Client: How does a small protein grip a site that mixes exposed strand backbone, acidic side chains and greasy patches? My target is a UTRA domain-containing protein from Streptomyces: METAIRRDTAPSQVAELLGIASADQTVIRARHMYDGDRLVQLADSYVPVDVAEAASIESPDPGLGGIISRMRDAGFEQTEAIEEITLYAATSVEAEAFGVEVGSNLLQITHTGYTKTGRAVEVTVHRPSPGWVLRYSPPIS

The starting design is a 67-residue minibinder: MRRKLRFKAKTLDELDEARAEMYPQIPDDPAVKEEFLAAVAKAMEGLKLEDDDYWYVDIDVPYFPEQ

Predicted structure:
Amino acid sequence: METAIRRDTAPSQVAELLGIASADQTVIRARHMYDGDRLVQLADSYVPVDVAEAASIESPDPGLGGIISRMRDAGFEQTEAIEEITLYAATSVEAEAFGVEVGSNLLQITHTGYTKTGRAVEVTVHRPSPGWVLRYSPPIS
Amino acid sequence: MRRKLRFKAKTLDELDEARAEMYPQIPDDPAVKEEFLAAVAKAMEGLKLEDDDYWYVDIDVPYFPEQ
């Protein structure tokens, strides 16, 4: 897995999901996920800066259990999630990354995690390759 | 452990194409396929165009293991 981390504004639909202004900064973790040597998913995670600082998740190595466990330990346990599935057409980016034709139907999964108070504290936009949409290890509770 | 999935589309054609794209993603296990089809059929009973001009199909499915 390759991870790039930066602070930047989020896309408008992500900012809306997080309940922040479009100009607000987020900590962005952009990931390339592999099965062996095969790229199987692009995943971009967006966390509000206050949450990210409290959970110390700006490091490329978030430790065992990933950012979800770090956020839980910092007091931002996620108790509910919505996974929103939308269809999109592969651009040259996904075509090259996944070995599909430009214009191919692909699925995007937008995961929004909520605390018990109803605050959205994490959004992850998953772009899996065909065959990998619903496959991963269960989350660590 | 279960996940709540929400298909979201602007047209019924896009919704149908999203469901068709999802079906090959389901593990080739009769029990899993039957559960997925049953979940989709149940969700379709309440299908309507929502006030935001989107179609939504909400289903509740298990996490599938890696192949």
């Amino acid at each position: 897995m390759e991870t790039a981390i930066r602070r930047d504004t989020a896309p408008s639909q992500v900012a809306e999901l997080l309940g922040i202004a479009s100009a607000d900064q987020t900590v962005i973790r952009a990931r390339h996920m592999y099965d062996g040597d095969r790229l199987v998913q692009l995943a971009d995670s967006y966390v509000p800066v206050d949450v990210a600082e409290a959970a110390s998740i700006e490091s490329p190595d978030p430790g065992l259990g990933g950012i979800i466990s770090r956020m839980r330990d910092a007091g931002f346990e996620q108790t509910e999630a919505i996974e929103e599935i939308t269809l999109y057409a592969a651009t040259s980016v996904e075509a090259e990354a996944f070995g599909v034709e430009v214009g191919s139907n692909l699925l995007q999964i937008t995961h929004t995690g909520y605390t018990k108070t109803g605050r959205a504290v994490e959004v992850t936009v998953h772009r899996p390759s065909p065959g990998w949409v619903l496959r991963y290890s269960p989350p660590i509770s | 452990m279960r996940r709540k999935l929400r298909f979201k589309a602007k047209t019924l054609d896009e919704l149908d194409e999203a469901r068709a794209e999802m079906y090959p993603q389901i593990p080739d296990d009769p029990a899993v396929k039957e559960e997925f089809l049953a979940a989709v059929a149940k969700a379709m009973e309440g299908l309507k165009l929502e006030d935001d001009d989107y179609w939504y199909v909400d289903i509740d499915v298990p996490y599938f293991p890696e192949q």

Consultant: It has to replace the water around polar groups with suitable partners while covering the hydrophobic surface. This binder pairs its first strand with a target strand and lays its first helix alongside. All structures and binding changes here are a computational model's predictions, not observations. Each mutant is compared with the parent, the best design so far.

Client: Binder Gln25, in that helix, touches target Pro130, Gly131 and Val133 and hydrogen-bonds to the loop's backbone. How does Q25H alter the interaction?

Consultant: The predicted interaction is enhanced, making this the parent. The pose shifts, and His25 adds contacts with target Leu107, Pro128 and Leu134 while still bonding to Trp132's backbone. A flat, polar ring may suit this loop, though the shift could also contribute.

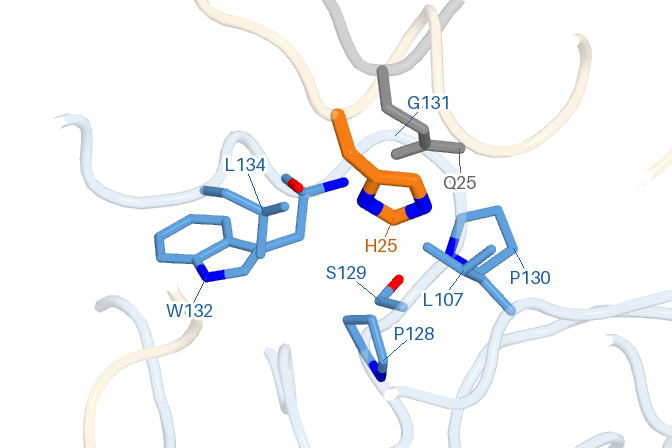
Q25H near target Leu107, Pro130, Trp132 and Leu134, with the old side chain gray, the new one orange and target residues blue. Only one of the repeated predictions is pictured each time, with dashes for its possible hydrogen bonds; a bond that most other predictions lack is treated as absent in the text.

Client: The binder's terminal Gln67 touches target Ile68 and bonds through its backbone to Arg31. Does Q67L improve binding, or is it a liability?

Consultant: It's a predicted liability, so the parent stays. Leu67 only grazes target Met33, and binder Pro62 and Pro65 lose contacts, suggesting a loosened tail.

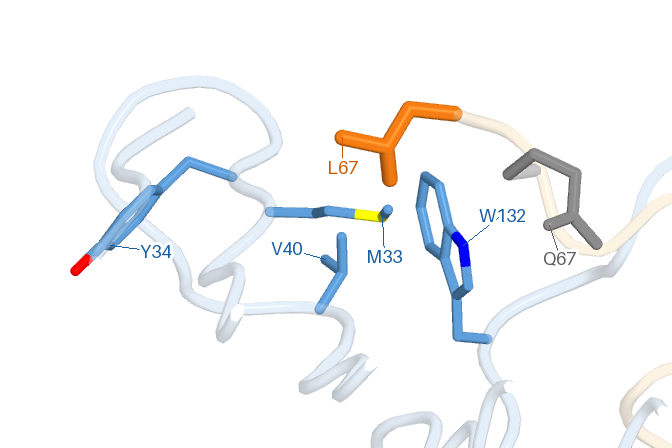
Q67L near target Met33 and Trp132, with the old binder overlaid on the new pose.

Client: Binder Glu21, in the helix, rests on target Leu87 and Leu107. Does E21M leave binding intact?

Consultant: Yes, and predicted binding improves, so we carry it forward. Met21 keeps both leucines and adds target Leu106. A flexible hydrophobic chain probably suits them better than a carboxylate, which is costly to strip of water.

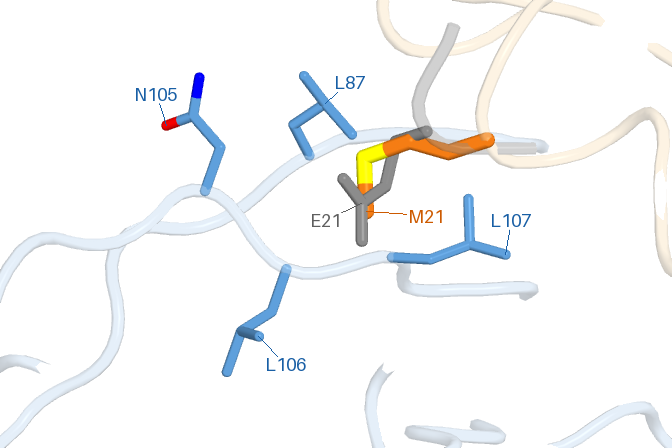
E21M beside target Leu87, Leu106 and Leu107.

Client: Binder Lys8, on the strand, touches target Glu84 and Thr86 and pairs with Ile85's backbone. What does K8Y do to affinity?

Consultant: It lowers predicted affinity sharply, and no reliable pose emerges. A bulky ring may fit poorly where lysine offers flexibility and positive charge beside a glutamate.

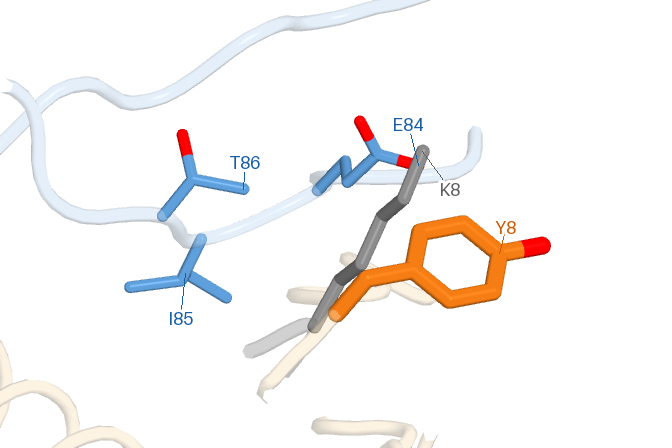
K8Y overlaid on the parent's pose, near target Glu84, Ile85 and Thr86.

Client: Binder Glu14, in the helix, just brushes target Leu87. How does E14Q change the interaction?

Consultant: The modelled interaction is essentially unaltered, and we keep the parent. Gln14 makes the same faint contact, so the charge seems dispensable.

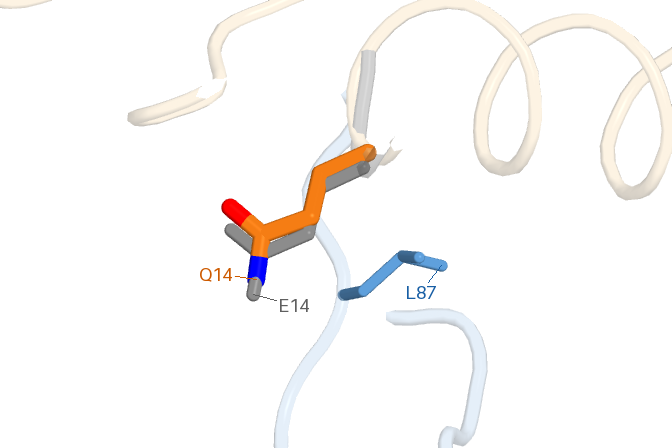
E14Q beside target Leu87.

Client: Binder Leu5, on the strand, lies against target Glu83. Is L5K a help or a liability?

Consultant: A severe liability in the prediction, even though Lys5 forms a salt bridge with that glutamate. The contacts don't explain the loss; perhaps the binder needs leucine for its own packing.

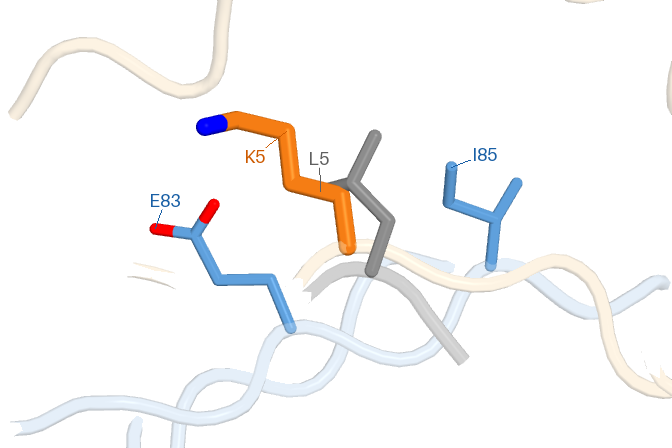
L5K near target Glu83 and Ile85.

Client: Binder Glu17, in the helix, touches target Leu87 and hydrogen-bonds to Asn105. Does E17D leave binding intact?

Consultant: No, it greatly impairs predicted binding. Asp17 loses target Asn105 and scarcely reaches Leu87. The charge is unchanged, so the shorter reach is the likely cause.

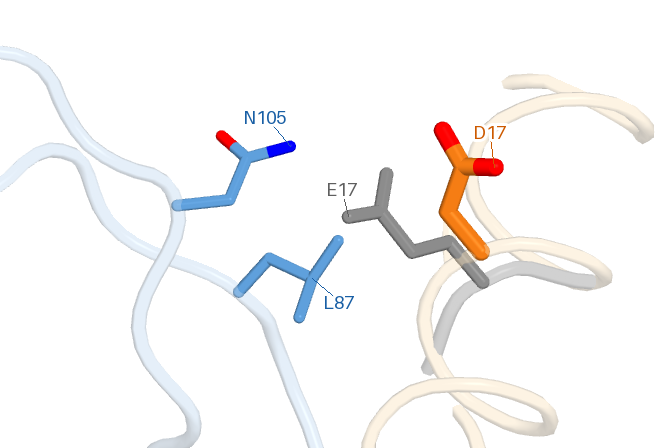
E17D near target Leu87 and Asn105.

Client: Binder Phe7, on the strand, sits against target Ile85. What does F7R do to affinity?

Consultant: Computed affinity plunges, with no dependable pose. Arginine probably puts a charge where the isoleucine needs a hydrophobic cover.

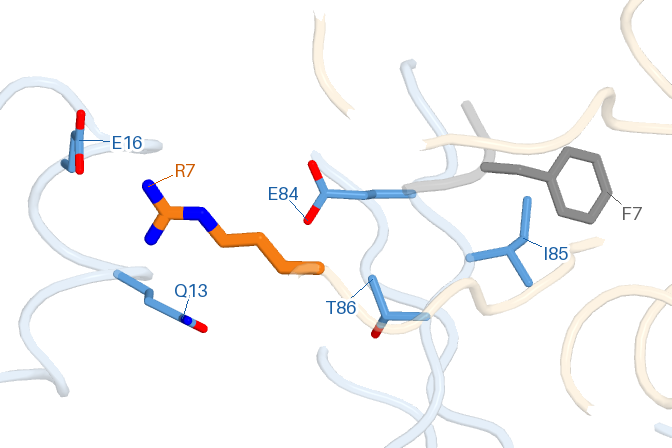
F7R overlaid on the parent's pose, near target Glu84, Ile85 and Thr86.

Client: Binder Lys4 pairs through its backbone with target Ala81 and Glu83. How does K4E affect the interaction?

Consultant: The predicted interaction is greatly diminished, and the pose becomes uncertain. Glutamate could make the same backbone bonds, so I suspect repulsion from the target's acidic strand.

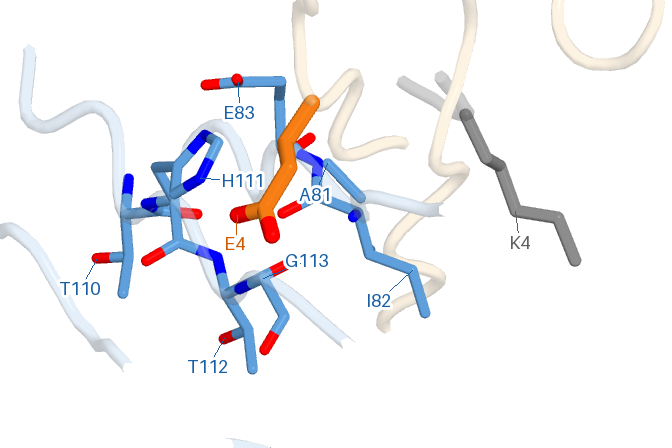
K4E overlaid on the parent's pose, near target Ala81, Ile82 and Glu83.

Client: Binder Arg2 pairs with target Thr79 and Ala81 and forms a salt bridge with Glu80. Binder Lys4 pairs as before, and the helix's Ala18 touches target Leu87. Does R2W+K4R+A18P help or hurt?

Consultant: It is predicted to hurt badly, leaving no trustworthy pose. Proline can break a helix and tryptophan cannot form that salt bridge, but the blame can't be assigned to any one replacement.

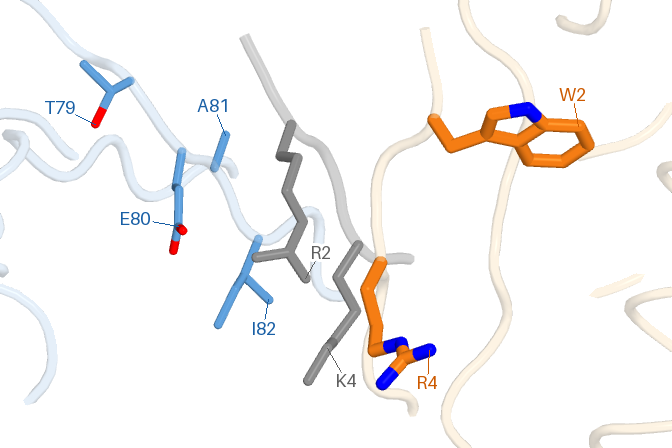
R2W and K4R overlaid on the parent's pose, near target Thr79, Glu80, Ala81 and Ile82.

Client: Take binder Arg2 alone, with its backbone pairing and its bridge to target Glu80. Does R2K leave binding intact?

Consultant: Yes, and modelled binding improves, giving a new parent. Lys2 keeps the pairing and rests against target Glu80 without the salt bridge, so that bridge appears unnecessary. Binder Tyr63 and Gln67 gain contacts, but the cause of the improvement is unclear.

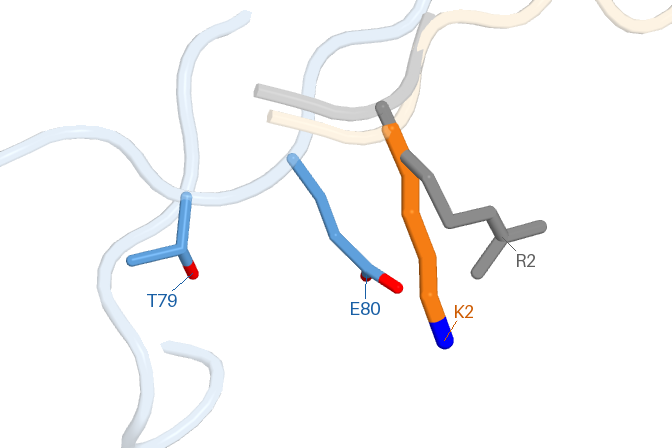
R2K beside target Thr79 and Glu80.

Client: Binder Lys4 still pairs with target Ala81 and Glu83, binder Ala18 touches target Leu87, and binder Leu47, in a loop, has no steady contact. What does K4I+A18V+L47I do to affinity?

Consultant: It raises predicted affinity greatly, and all three enter the parent. Ile4 keeps the pairing and adds target Ile82, Val18 reaches target Ile85, Thr86, Leu87 and Leu107, and Ile47 stays off the interface. Isoleucine favors strands and valine may fill a hydrophobic gap, but their separate contributions are unknown.

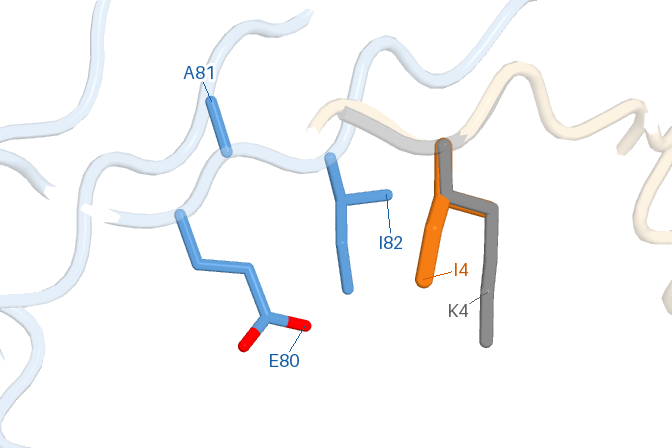
K4I beside target Glu80, Ala81 and Ile82.

Client: Binder Met22, in the helix, contacts target Ile85, Leu107, Trp132 and Leu134. How does M22W alter the interaction?

Consultant: It is much diminished in the model. Trp22 trades target Trp132 for Ile109, while binder Val18 loses target Leu107. The rigid ring may crowd a space that methionine adapts to.

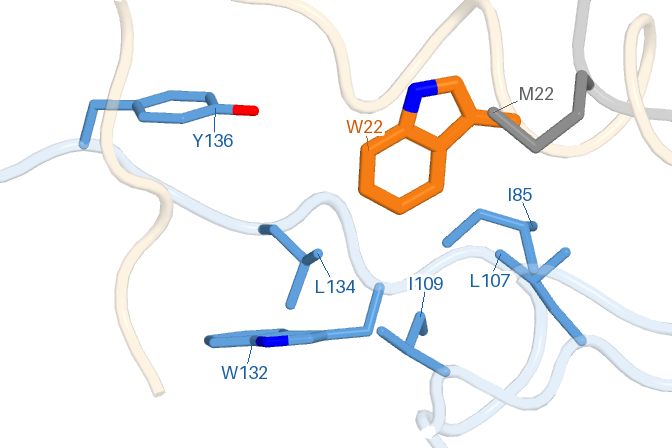
M22W among target Ile85, Leu107, Ile109, Trp132 and Leu134.

Client: Binder Met1 lies along target Gln78, Thr79, Glu80 and Ala81. Is M1Y an improvement or a liability?

Consultant: A major predicted liability. Tyr1 touches the same residues, so its own contacts don't explain it. Binder Arg3 and Arg6 lose polar links to target Ser137 and Glu84, respectively, hinting at a disturbed strand.

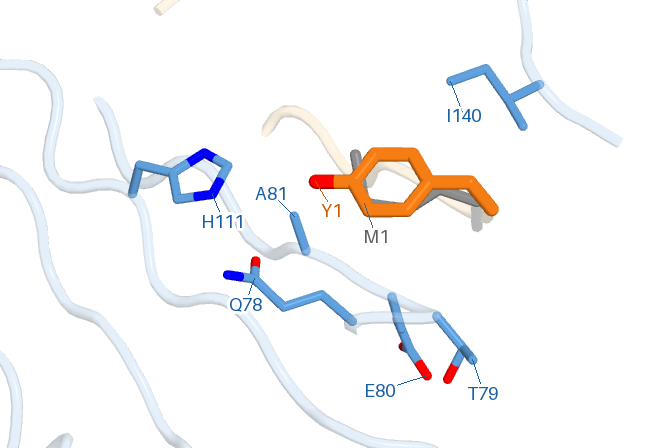
M1Y along target Gln78, Thr79, Glu80 and Ala81.

Client: Back to binder Glu17, which touches target Leu87 and bonds to Asn105. Does E17Y leave binding intact?

Consultant: No, predicted binding suffers heavily. Tyr17 touches both residues but loses the hydrogen bond, as aspartate did. This position seems to need an acceptor at glutamate's reach.

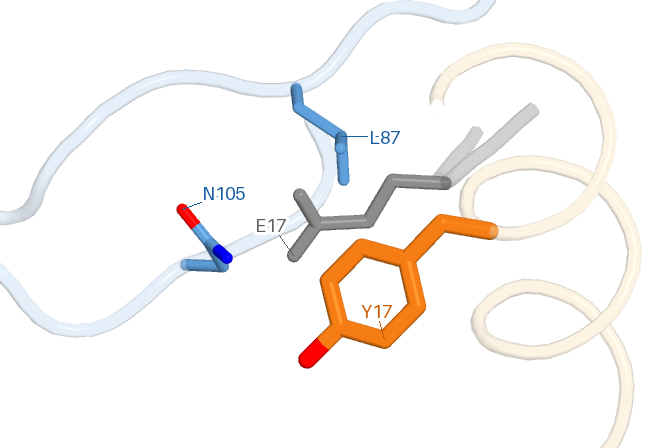
E17Y beside target Leu87 and Asn105.

Client: Binder Met21 covers target Leu87, Asn105, Leu106 and Leu107. What does M21Q do to affinity?

Consultant: It lowers computed affinity. Gln21 bonds to target Asn105's backbone but gives up Leu106 and Leu107. Like the earlier glutamate, it suggests that a polar tip serves this patch less well than methionine.

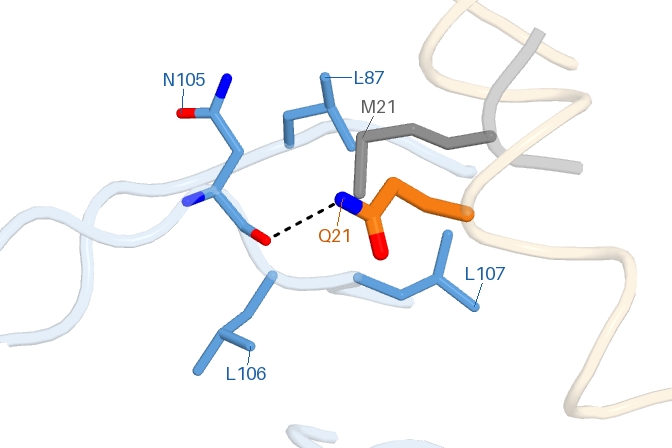
M21Q near target Leu87, Asn105, Leu106 and Leu107.

Client: In this parent, binder Gln67 hydrogen-bonds to target Glu83. How does Q67L alter the interaction now?

Consultant: The predicted interaction is about the same, so the parent stands. Leu67 nestles against target Ile109, His126, Pro128 and Trp132, perhaps offsetting the lost bond and binder Glu66's lost salt bridge to target Arg135. This replacement was a predicted loss earlier, so its effect seems to depend on where the tail lies.

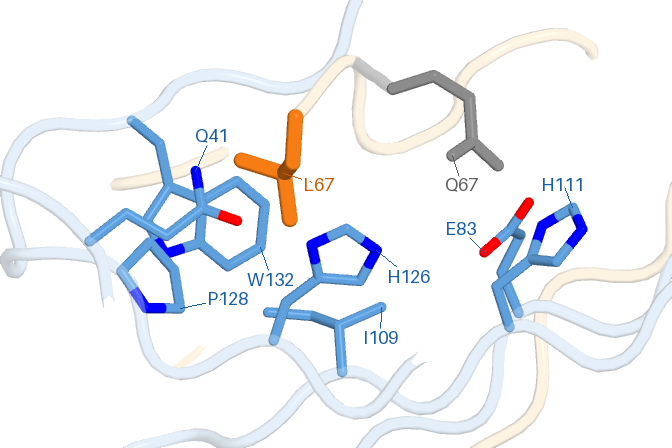
Q67L near target Glu83, Ile109, His126, Pro128 and Trp132.

Client: Binder Glu14 now rests on target Leu87. Does E14V improve binding, or is it a liability?

Consultant: It's a severe predicted liability, with no convincing pose. Glutamine was tolerated in an earlier parent, so lost charge is an unlikely explanation. Valine is shorter, nonpolar and less suited to helices, any of which might matter here.

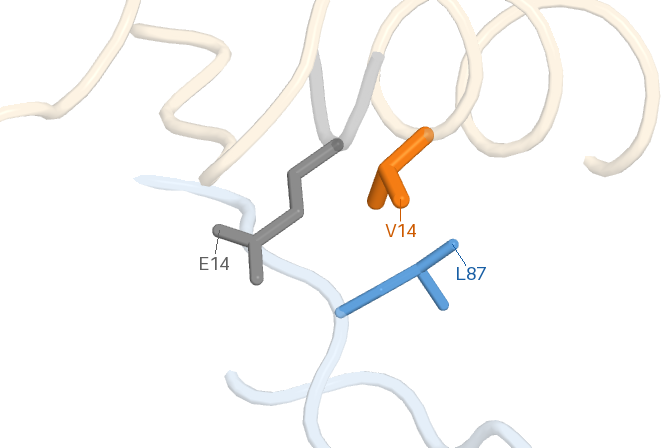
E14V near target Leu87.

Client: Which design comes out best?

Consultant: The one carrying R2K+K4I+A18V+E21M+Q25H+L47I, with a confidently modelled interface and far better predicted binding than the start: MKRILRFKAKTLDELDEVRAMMYPHIPDDPAVKEEFLAAVAKAMEGIKLEDDDYWYVDIDVPYFPEQ

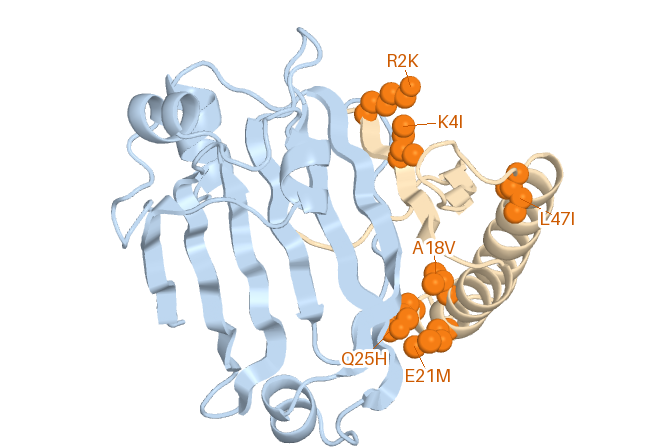
The final complex, with the target pale blue, the binder pale orange and side chains that differ from the start as orange spheres.

Client: So what does this target want from a binder?

Consultant: The predictions favor a strand whose positions 2, 4, 6 and 8 pair with the target backbone from Thr79 to Ile85. On the binder, they prefer methionine at 1, lysine at 2 and 8, and hydrophobic Leu5 and Phe7 against target Ile85.

For the helix, they favor flexible methionines at 21 and 22 over the target's patch of Ile85, Leu87 and Leu107, histidine at 25 against the loop around target Trp132, and glutamate at 17 to reach target Asn105. Binder position 14 accepts glutamate or glutamine. Binder Ile4 and Val18 look well suited, but are supported only as a package with Ile47.

They disfavor aromatic replacements at binder positions 1, 8, 17 and 22, positive charge at 5 and 7, glutamate at 4, valine at 14, aspartate at 17 and polar side chains at 21. An added salt bridge or hydrogen bond does not, by itself, make for better predicted binding.